# Fitting an antibody to the helices and loops of a chorismate mutase

On this chorismate mutase from Methanomassiliicoccales, charged and greasy side chains sit side by side on helices, next to loops with exposed backbone. A binder has to cover the greasy patches without stranding the charges around them.

Target sequence: MDLETLREEIRKKDSMIIELIAERTALAEEIAKVKIETNEPLRDLEVEKKVITRYIDEGVSKGLSADTMKTVASALITEAVESESRLMNEDSGNLPAIGNADRQHLADDDK

Starting antibody Fv: VH: QVQLQESGPGLVKPSQTLSLTCTVSGYTNFNLATYNWIRQHPGKGLEWIGYILSRRQINYNPSLKSRVTISRDTSKNQFSLKLSSVTAADTAVYYCARDRNGDWYWGQGTLVTVSS VL: DVVMTQSPLSLPVTLGQPASISCRSSQSVQDSDGDIFLEWFQQRPGQSPRLLIYGGKYRMSGVPDRFSGSGSGTDFTLKISRVEAEDVGVYYCYQDLHFPYTFGQGTKLEIK

The two are predicted to dock like this:
């Protein structure tokens, strides 16, 4: 296989990766909608850490670098969080406090 | 390249409110990370005070919950700590810290002394 | 609260020799899926803490490979294969599975 053919194959792989990222983000949005309906926190830091750990474990098992896999997982979480933030901005009303802070001690507005 | 800097009074009288502000510089997106307050008592270890993740998602150490408020002002790239009714036991170096999925940045720390 | 107990609290080491720090938790900091919620921080003299080891075993970018983390459940170890002068400082284990998040007491590493 010559260099141009290999570069074409990489471009095809890139398109598949972008498609999977878009699909993953859409699922994260569906999960966020369910959490809003069931009054659950949108951010689950334990789940996020588990995602990172799994990307590292699976990536390392395939000969990939742990640092790279952690970076990739963090970027995917970032994309999902930004998508969830749009849902938060669209869902006004009497959302309850999440965590152990009292409602009257909640942080100031996001801008 | 994210940097954090604590500011506030270094001396607070007993029964008053300790008030600190952390200014976050560099590229900042407050919704991506927990913004933590952590303190270190003289000659002792570190104690997690709490974090703010969003205006709705805030968690405090239960030992301090009745006295602590963590808040943020995203327009100023700042988050703050208020600790009421302080005693000498609250004397510590106070750190602000950002944790984005294990990507930690800490301020340099500021000593707050509670003394008459 | 999950109590994180470090041993030893003071660790004098000859330059170039190995060092080992133990951290034990009063509850498992490994969840039912096997994911580990334990970190190791280093605090050099006069500096803020720095994350060394993520998830019990993964070295952070820029951390020398002489540092390694291991363990499971309630028992964890940080090892330095050959101590260098720059390794002087206090080392903390930290758990972020159970609220409140808690640190160990710290282990002060010194060159003797």
């Amino acid at each position: 296989m010559d260099l141009e053919t290999l570069r074409e194959e990489i471009r095809k792989k890139d398109s598949m990766i972008i498609e999977l990222i878009a699909e993953r983000t859409a699922l994260a949005e569906e999960i966020a909608k369910v959490k809003i309906e069931t009054n659950e926190p949108l951010r689950d830091l334990e789940v996020e850490k588990k995602v990172i750990t799994r990307y590292i474990d699976e990536g390392v098992s395939k000969g990939l670098s742990a640092d790279t896999m952690k970076t990739v997982a963090s970027a995917l979480i970032t994309e999902a969080v930004e998508s969830e933030s749009r849902l938060m901005n669209e869902d006004s009303g009497n959302l309850p406090a999440i965590g152990n802070a009292d409602r009257q001690h909640l942080a100031d507005d996001d801008k | 390249q994210v940097q954090l800097q604590e500011s506030g009074p270094g001396l607070v009288k007993p029964s008053q409110t300790l008030s600190l502000t952390c200014t976050v510089s560099g590229y900042t997106n407050f919704n991506l990370a927990t913004y933590n307050w952590i303190r270190q008592h003289p000659g002792k270890g570190l104690e997690w005070i709490g974090y703010i993740l969003s205006r709705r998602q805030i968690n405090y150490n239960p030992s301090l919950k009745s006295r602590v408020t963590i808040s943020r002002d995203t327009s100023k790239n700042q988050f703050s700590l208020k600790l009421s009714s302080v005693t000498a036991a609250d004397t510590a170096v106070y750190y602000c810290a950002r944790d984005r999925n294990g990507d930690w940045y800490w301020g340099q720390g500021t000593l707050v002394t509670v003394s008459s | 609260d999950v109590v994180m107990t470090q041993s030893p609290l003071s660790l004098p080491v000859t330059l170039g020799q190995p060092a080992s720090i133990s951290c034990r938790s009063s509850q498992s900091v490994q969840d039912s899926d096997g994911d580990i919620f334990l970190e190791w921080f280093q605090q050099r003299p006069g500096q803020s803490p720095r994350l060394l080891i993520y998830g019990g075993k993964y070295r952070m970018s820029g951390v020398p490979d002489r540092f390694s983390g291991s363990g499971s459940g309630t028992d964890f170890t940080l090892k330095i294969s050959r101590v260098e002068a720059e390794d002087v400082g206090v080392y903390y284990c930290y758990q972020d599975l159970h609220f409140p998040y808690t640190f160990g007491q710290g282990t002060k590493l010194e060159i003797k």

Every structure and binding outcome here is computed, and none is measured. Antibody residues are marked HC (heavy chain) or LC (light chain), and unmarked residues belong to the target. Numbering runs sequentially along each chain. Each trial mutates the baseline, the best design so far.

## Trial 1: HC Asn59His

HC Asn59, in CDR-H2, hydrogen-bonds to the backbone of target Asn100. The predicted effect of HC Asn59His on binding is neutral, so the baseline stands. Histidine gives up that bond and rests against Gly99, apparently an even trade.

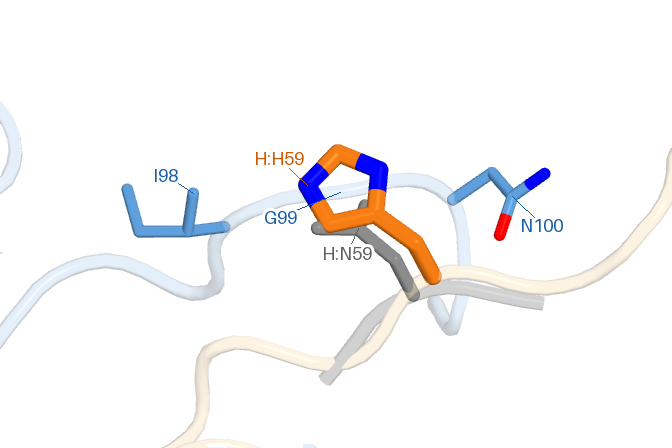
HC Asn59His near target Ile98, Gly99 and Asn100, with the old side chain gray, the new one orange and target residues blue. Dashes in these pictures mark polar contacts in a single prediction; the text counts only contacts that most of the models share.

## Trial 2: LC Ile36Val and LC Ser61Tyr

LC Ile36 only grazes target Lys49, and LC Ser61 grazes Asp67. Once both mutations are introduced, the modelled binder is neither tighter nor weaker, and neither is kept. Valine stays marginal, while tyrosine leans on Asp67 to no evident benefit.

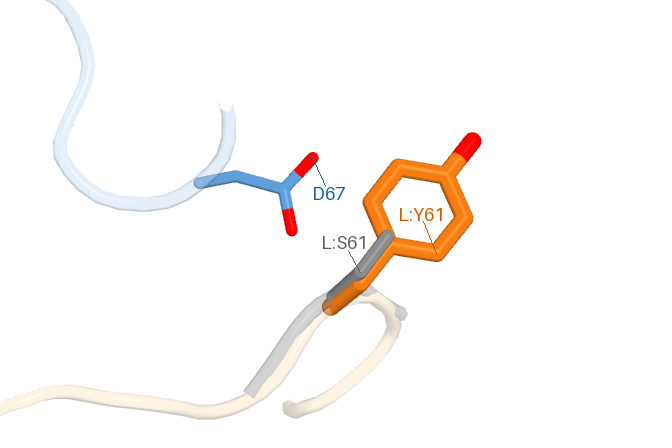
LC Ser61Tyr beside target Asp67.

## Trial 3: HC Asn59Tyr and LC Tyr101Trp

HC Asn59 bonds to the target's Asn100 backbone, while LC Tyr101 has no steady contact. In the presence of both mutations, predicted binding appears enhanced, and this becomes the baseline.

The new tyrosine lies against Gly99, and the tryptophan makes no lasting contact. Nearby, HC Arg55 and HC Arg56 gain hydrogen bonds to Ser92 and Asn39. Glycine leaves room for a flat ring, but histidine also reached it without benefit, and neither mutation can take sole credit.

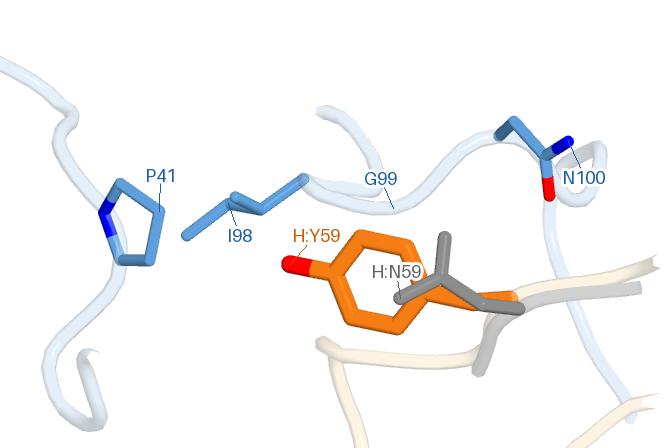
HC Asn59Tyr with target Pro41, Ile98, Gly99 and Asn100.

## Trial 4: LC Lys57Ser

LC Lys57, in CDR-L2, brushes target Asp57. Judged against the baseline, LC Lys57Ser confers no change in predicted binding and is set aside. Serine loses the contact, suggesting these opposite charges contribute little as a pair.

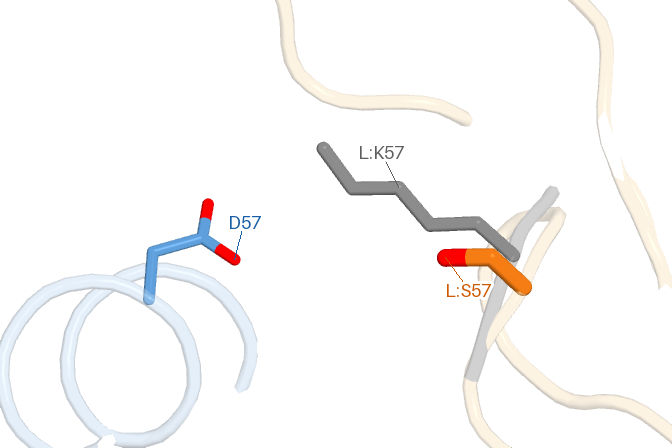
LC Lys57Ser near target Asp57.

## Trial 5: HC Leu53Trp and HC Gly102Lys

HC Leu53 sits against target Arg43 and Leu45, and HC Gly102 just reaches Lys70. Introducing both mutations is predicted to lower binding sharply, so they are dropped.

The complex has no reliable placement, leaving no contacts to read. Tryptophan may be too bulky, or the added lysine may repel Lys70.

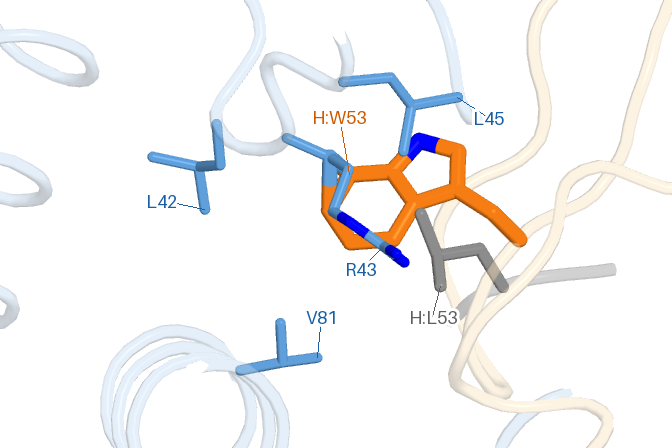
HC Leu53Trp with target Leu42, Arg43, Leu45 and Val81.

## Trial 6: HC Tyr59Arg

HC Tyr59 covers target Gly99. The computed effect of HC Tyr59Arg on binding is negative, and tyrosine stays.

The antibody shifts, with arginine now against Leu106. HC Arg55 and HC Arg56 lose their hydrogen bonds to Ser92, Asn39 and the Pro96 backbone. That disturbed grip on the target's loops may explain the decline.

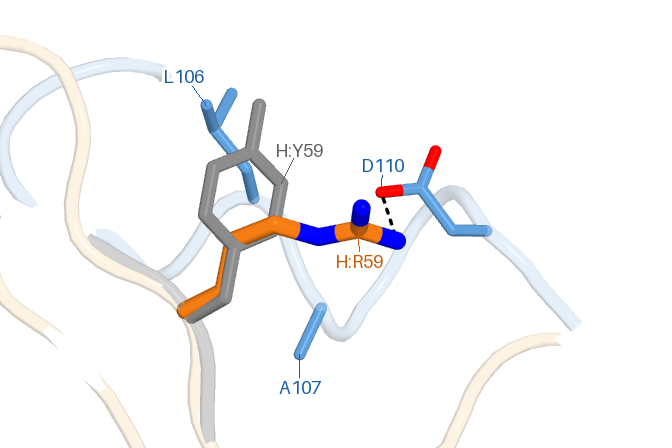
HC Tyr59Arg near target Leu106, Ala107 and Asp110, with the old binder laid onto the new pose.

## Trial 7: HC Asn101Leu and HC Gly102Tyr

In CDR-H3, HC Asn101 hydrogen-bonds to target Glu48, touches Ile52 and bonds through its backbone to Lys70. HC Gly102 hardly meets Lys70. Once both mutations are introduced, the design becomes a tighter predicted binder and the new baseline.

Leucine nestles among Glu48, Ile52 and Ile77, and tyrosine lies along Lys49. That lysine also swaps salt-bridge partners, from LC Glu39 to HC Asp99. Covering more nonpolar helix surface probably helps, though the two contributions cannot be separated.

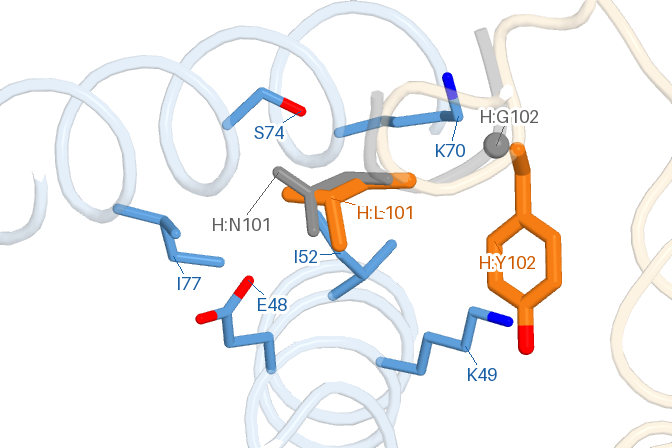
HC Asn101Leu and HC Gly102Tyr with target Glu48, Lys49, Ile52, Lys70, Ser74 and Ile77.

## Trial 8: HC Arg100Tyr

HC Arg100 hydrogen-bonds to target Thr78 and the Ser74 backbone. In the presence of HC Arg100Tyr, modelled binding appears enhanced, and the mutation joins the baseline.

Tyrosine bonds to both the side chain and backbone of Thr78. Next door, HC Leu101 gains contact with Ser74 and a backbone bond to Lys70. A stiffer, uncharged side chain may seat the whole loop better against this helix.

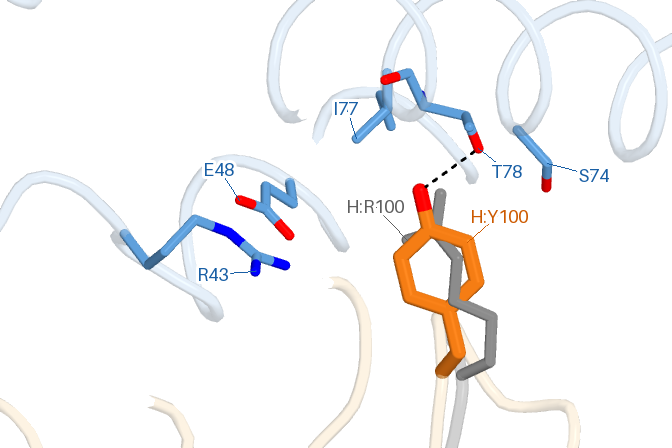
HC Arg100Tyr with target Arg43, Glu48, Ser74, Ile77 and Thr78.

## Trial 9: HC Tyr27Gln and HC Leu32Met

HC Tyr27 has no stable contact. HC Leu32 rests on target Thr78 and Val81, and its backbone bonds to Arg43. Judged against the baseline, the pair confers no change in expected binding and is not kept.

Glutamine stays unengaged. Methionine preserves leucine's contacts and adds Glu82, so either greasy side chain seems to serve.

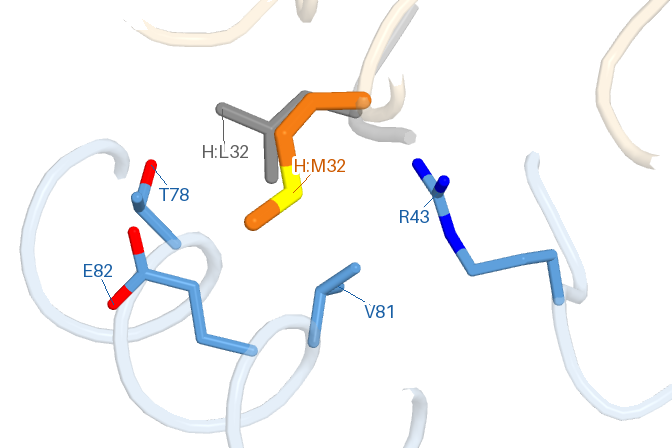
HC Leu32Met with target Arg43, Thr78, Val81 and Glu82.

## Trial 10: HC Leu101Asp and LC Asp31His

HC Leu101 fills the space among target Glu48, Ile52, Ser74 and Ile77. LC Asp31 forms a salt bridge with Lys50 but lies near the like-charged Glu46. Introducing both mutations is predicted to lower binding severely, and the baseline holds.

No trustworthy pose emerges. Aspartate would put a negative charge beside Glu48 and two isoleucines, while histidine would likely forfeit the salt bridge. Either could be responsible.

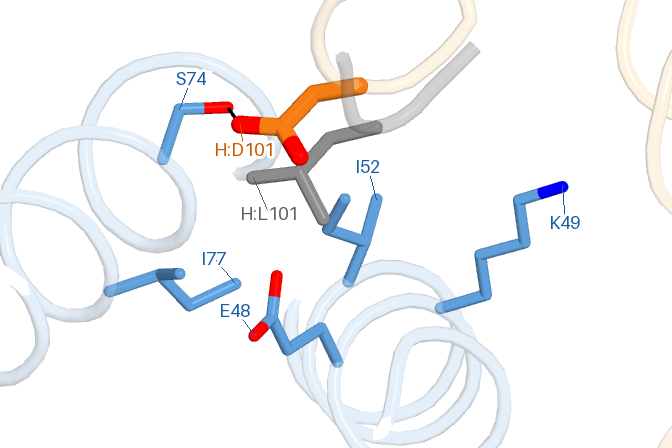
HC Leu101Asp with target Glu48, Lys49, Ile52, Ser74 and Ile77.

## Trial 11: HC Ile58Leu and LC Asp96Met

HC Ile58 touches target Ala101 and pairs backbone to backbone with Asn100 and Ala101. LC Asp96 forms a salt bridge with Lys49. The predicted effect of the two mutations is neutral, so neither carries forward.

Leucine keeps the Ala101 contact but loses the backbone pairing, and methionine only skims Leu45, Glu46 and Lys49. Having HC Asp99 as another partner for Lys49 may cushion the lost bridge.

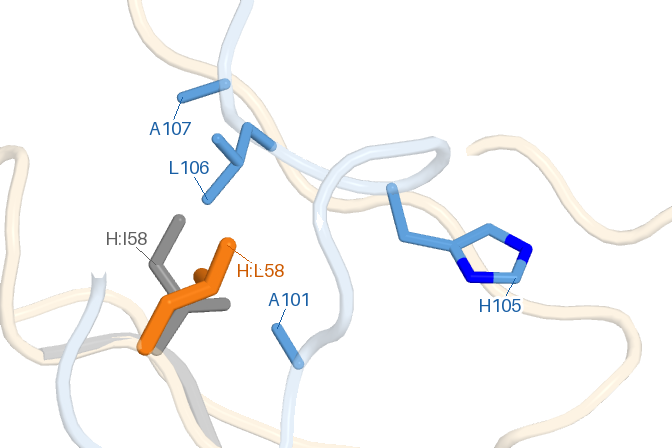
HC Ile58Leu with target Ala101, His105, Leu106 and Ala107.

## Trial 12: HC Leu101Arg

HC Leu101 contacts target Glu48, Ile52, Ser74 and Ile77. Once HC Leu101Arg is introduced, the design becomes a far weaker predicted binder, so leucine stays.

Arginine still touches both isoleucines and hydrogen-bonds to Ser74 and Thr78, but its charge lands near Arg43. The salt bridge from HC Asp99 to Lys49 disappears, as does the bond from HC Tyr100 to the Thr78 backbone. The new bonds apparently cannot repay a charge in this partly greasy spot.

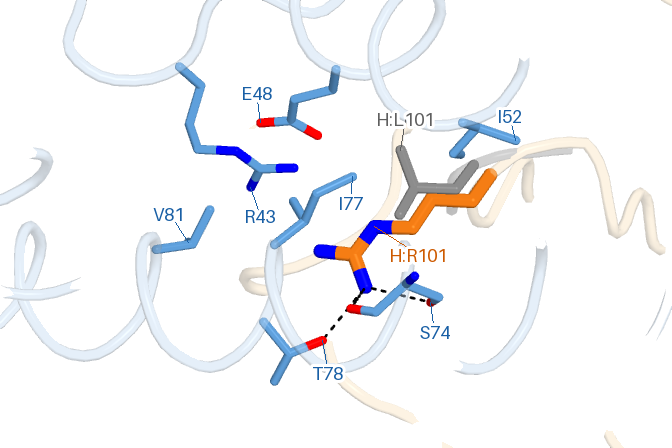
HC Leu101Arg with target Arg43, Glu48, Ile52, Ser74, Ile77 and Thr78.

## Trial 13: HC Ile58Met and LC Tyr54Phe

HC Ile58 pairs with the backbone of target Asn100 and Ala101, while LC Tyr54 lies on Ile56 and Lys70. In the presence of both mutations, computed binding appears unaffected, and the baseline is unchanged.

Methionine retains the pairing, and phenylalanine keeps the ring's contacts and adds Thr53. The tyrosine hydroxyl looks dispensable.

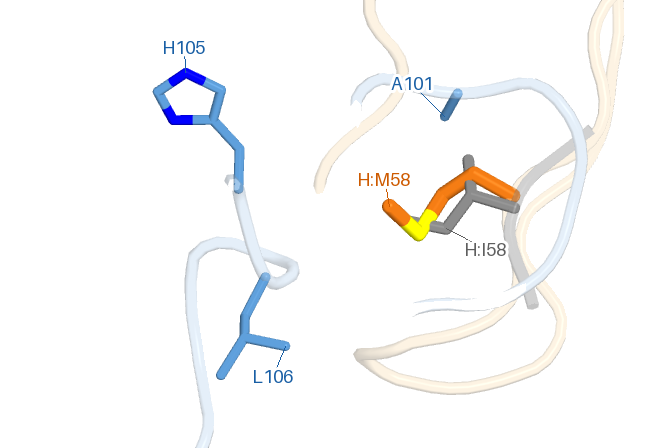
HC Ile58Met with target Ala101, His105 and Leu106.

## Trial 14: HC Leu53Tyr and LC Phe37Arg

HC Leu53 meets target Arg43 and Leu45, and LC Phe37 lies across Glu46 and Lys50. Judged against the baseline, the pair confers greatly diminished predicted binding and is discarded.

Tyrosine keeps leucine's contacts and adds hydrogen bonds to Arg43 and Glu48. Arginine forms a salt bridge with Glu46 but approaches Lys49 and Lys50. Repulsion is a plausible cause, though this is also the second large decline involving a ring at HC 53.

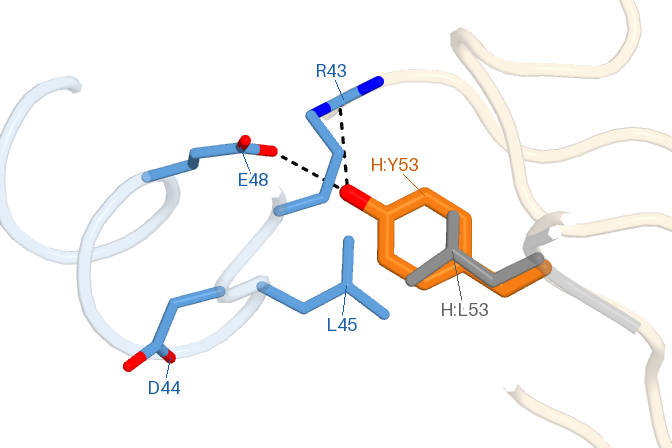
HC Leu53Tyr with target Arg43, Asp44, Leu45 and Glu48.

## Trial 15: HC Tyr27Arg

HC Tyr27, in CDR-H1, has no steady target partner. Introducing HC Tyr27Arg is expected to leave binding intact, and the baseline stays. Arginine finds no partner either, suggesting this position lies outside the working interface.

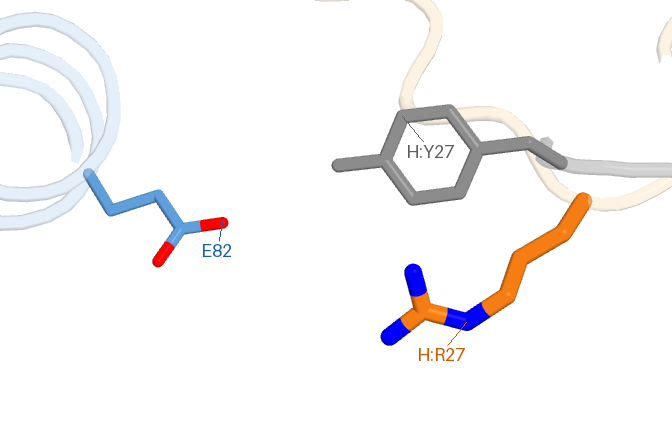
HC Tyr27Arg and target Glu82.

## Trial 16: HC Tyr59Arg and HC Tyr60Phe

HC Tyr59 rests on target Gly99. HC Tyr60 touches Ala101 and bonds through its backbone to Asn100. The modelled effect of the two mutations is neutral, and neither is adopted.

The pose shifts, leaving arginine without a steady contact and phenylalanine grazing Asp102. Several backbone bonds to the target loop vanish, while HC Thr34 and LC Trp101 reach Leu45. The contacts do not clearly explain why this pair fares better than HC Tyr59Arg alone.

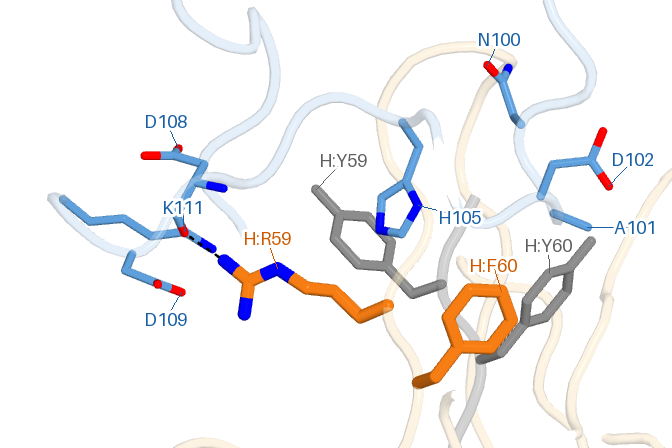
HC Tyr59Arg and HC Tyr60Phe near target Asn100, Ala101, Asp102 and His105.

## What this target wants from a binder

The best design comes from trial 8 and carries HC Asn59Tyr, HC Arg100Tyr, HC Asn101Leu, HC Gly102Tyr and LC Tyr101Trp. It is predicted to bind far better than the start, with a confidently modelled interface.

Final sequence: VH: QVQLQESGPGLVKPSQTLSLTCTVSGYTNFNLATYNWIRQHPGKGLEWIGYILSRRQIYYNPSLKSRVTISRDTSKNQFSLKLSSVTAADTAVYYCARDYLYDWYWGQGTLVTVSS VL: DVVMTQSPLSLPVTLGQPASISCRSSQSVQDSDGDIFLEWFQQRPGQSPRLLIYGGKYRMSGVPDRFSGSGSGTDFTLKISRVEAEDVGVYYCYQDLHFPWTFGQGTKLEIK

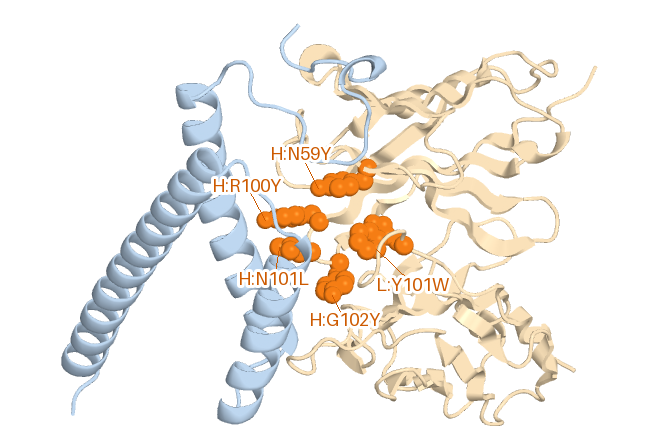
The final complex, with the target pale blue, the binder pale orange and side chains that differ from the start as orange spheres.

The predictions favor an uncharged CDR-H3 tip against the target's helices: tyrosine at HC 100 to hydrogen-bond with Thr78, and leucine at HC 101 to cover Ile52 and Ile77. Tyrosine at HC 102 lies along Lys49, though its own contribution is untested.

Around that core, the favored design has aliphatic side chains at HC 32 for Val81 and HC 53 for Leu45. Aspartates at HC 99 and LC 96 meet Lys49, and those at LC 31, 33 and 35 meet Lys50. CDR-H2 holds the target loop from Ile98 to Ala101, largely through backbone bonds, with HC Tyr59 over Gly99.

The clearest thing to avoid is charge at HC 101. Large rings at HC 53 and positive charges at HC 102 or LC 37 are also suspect, although each was tested only alongside another mutation.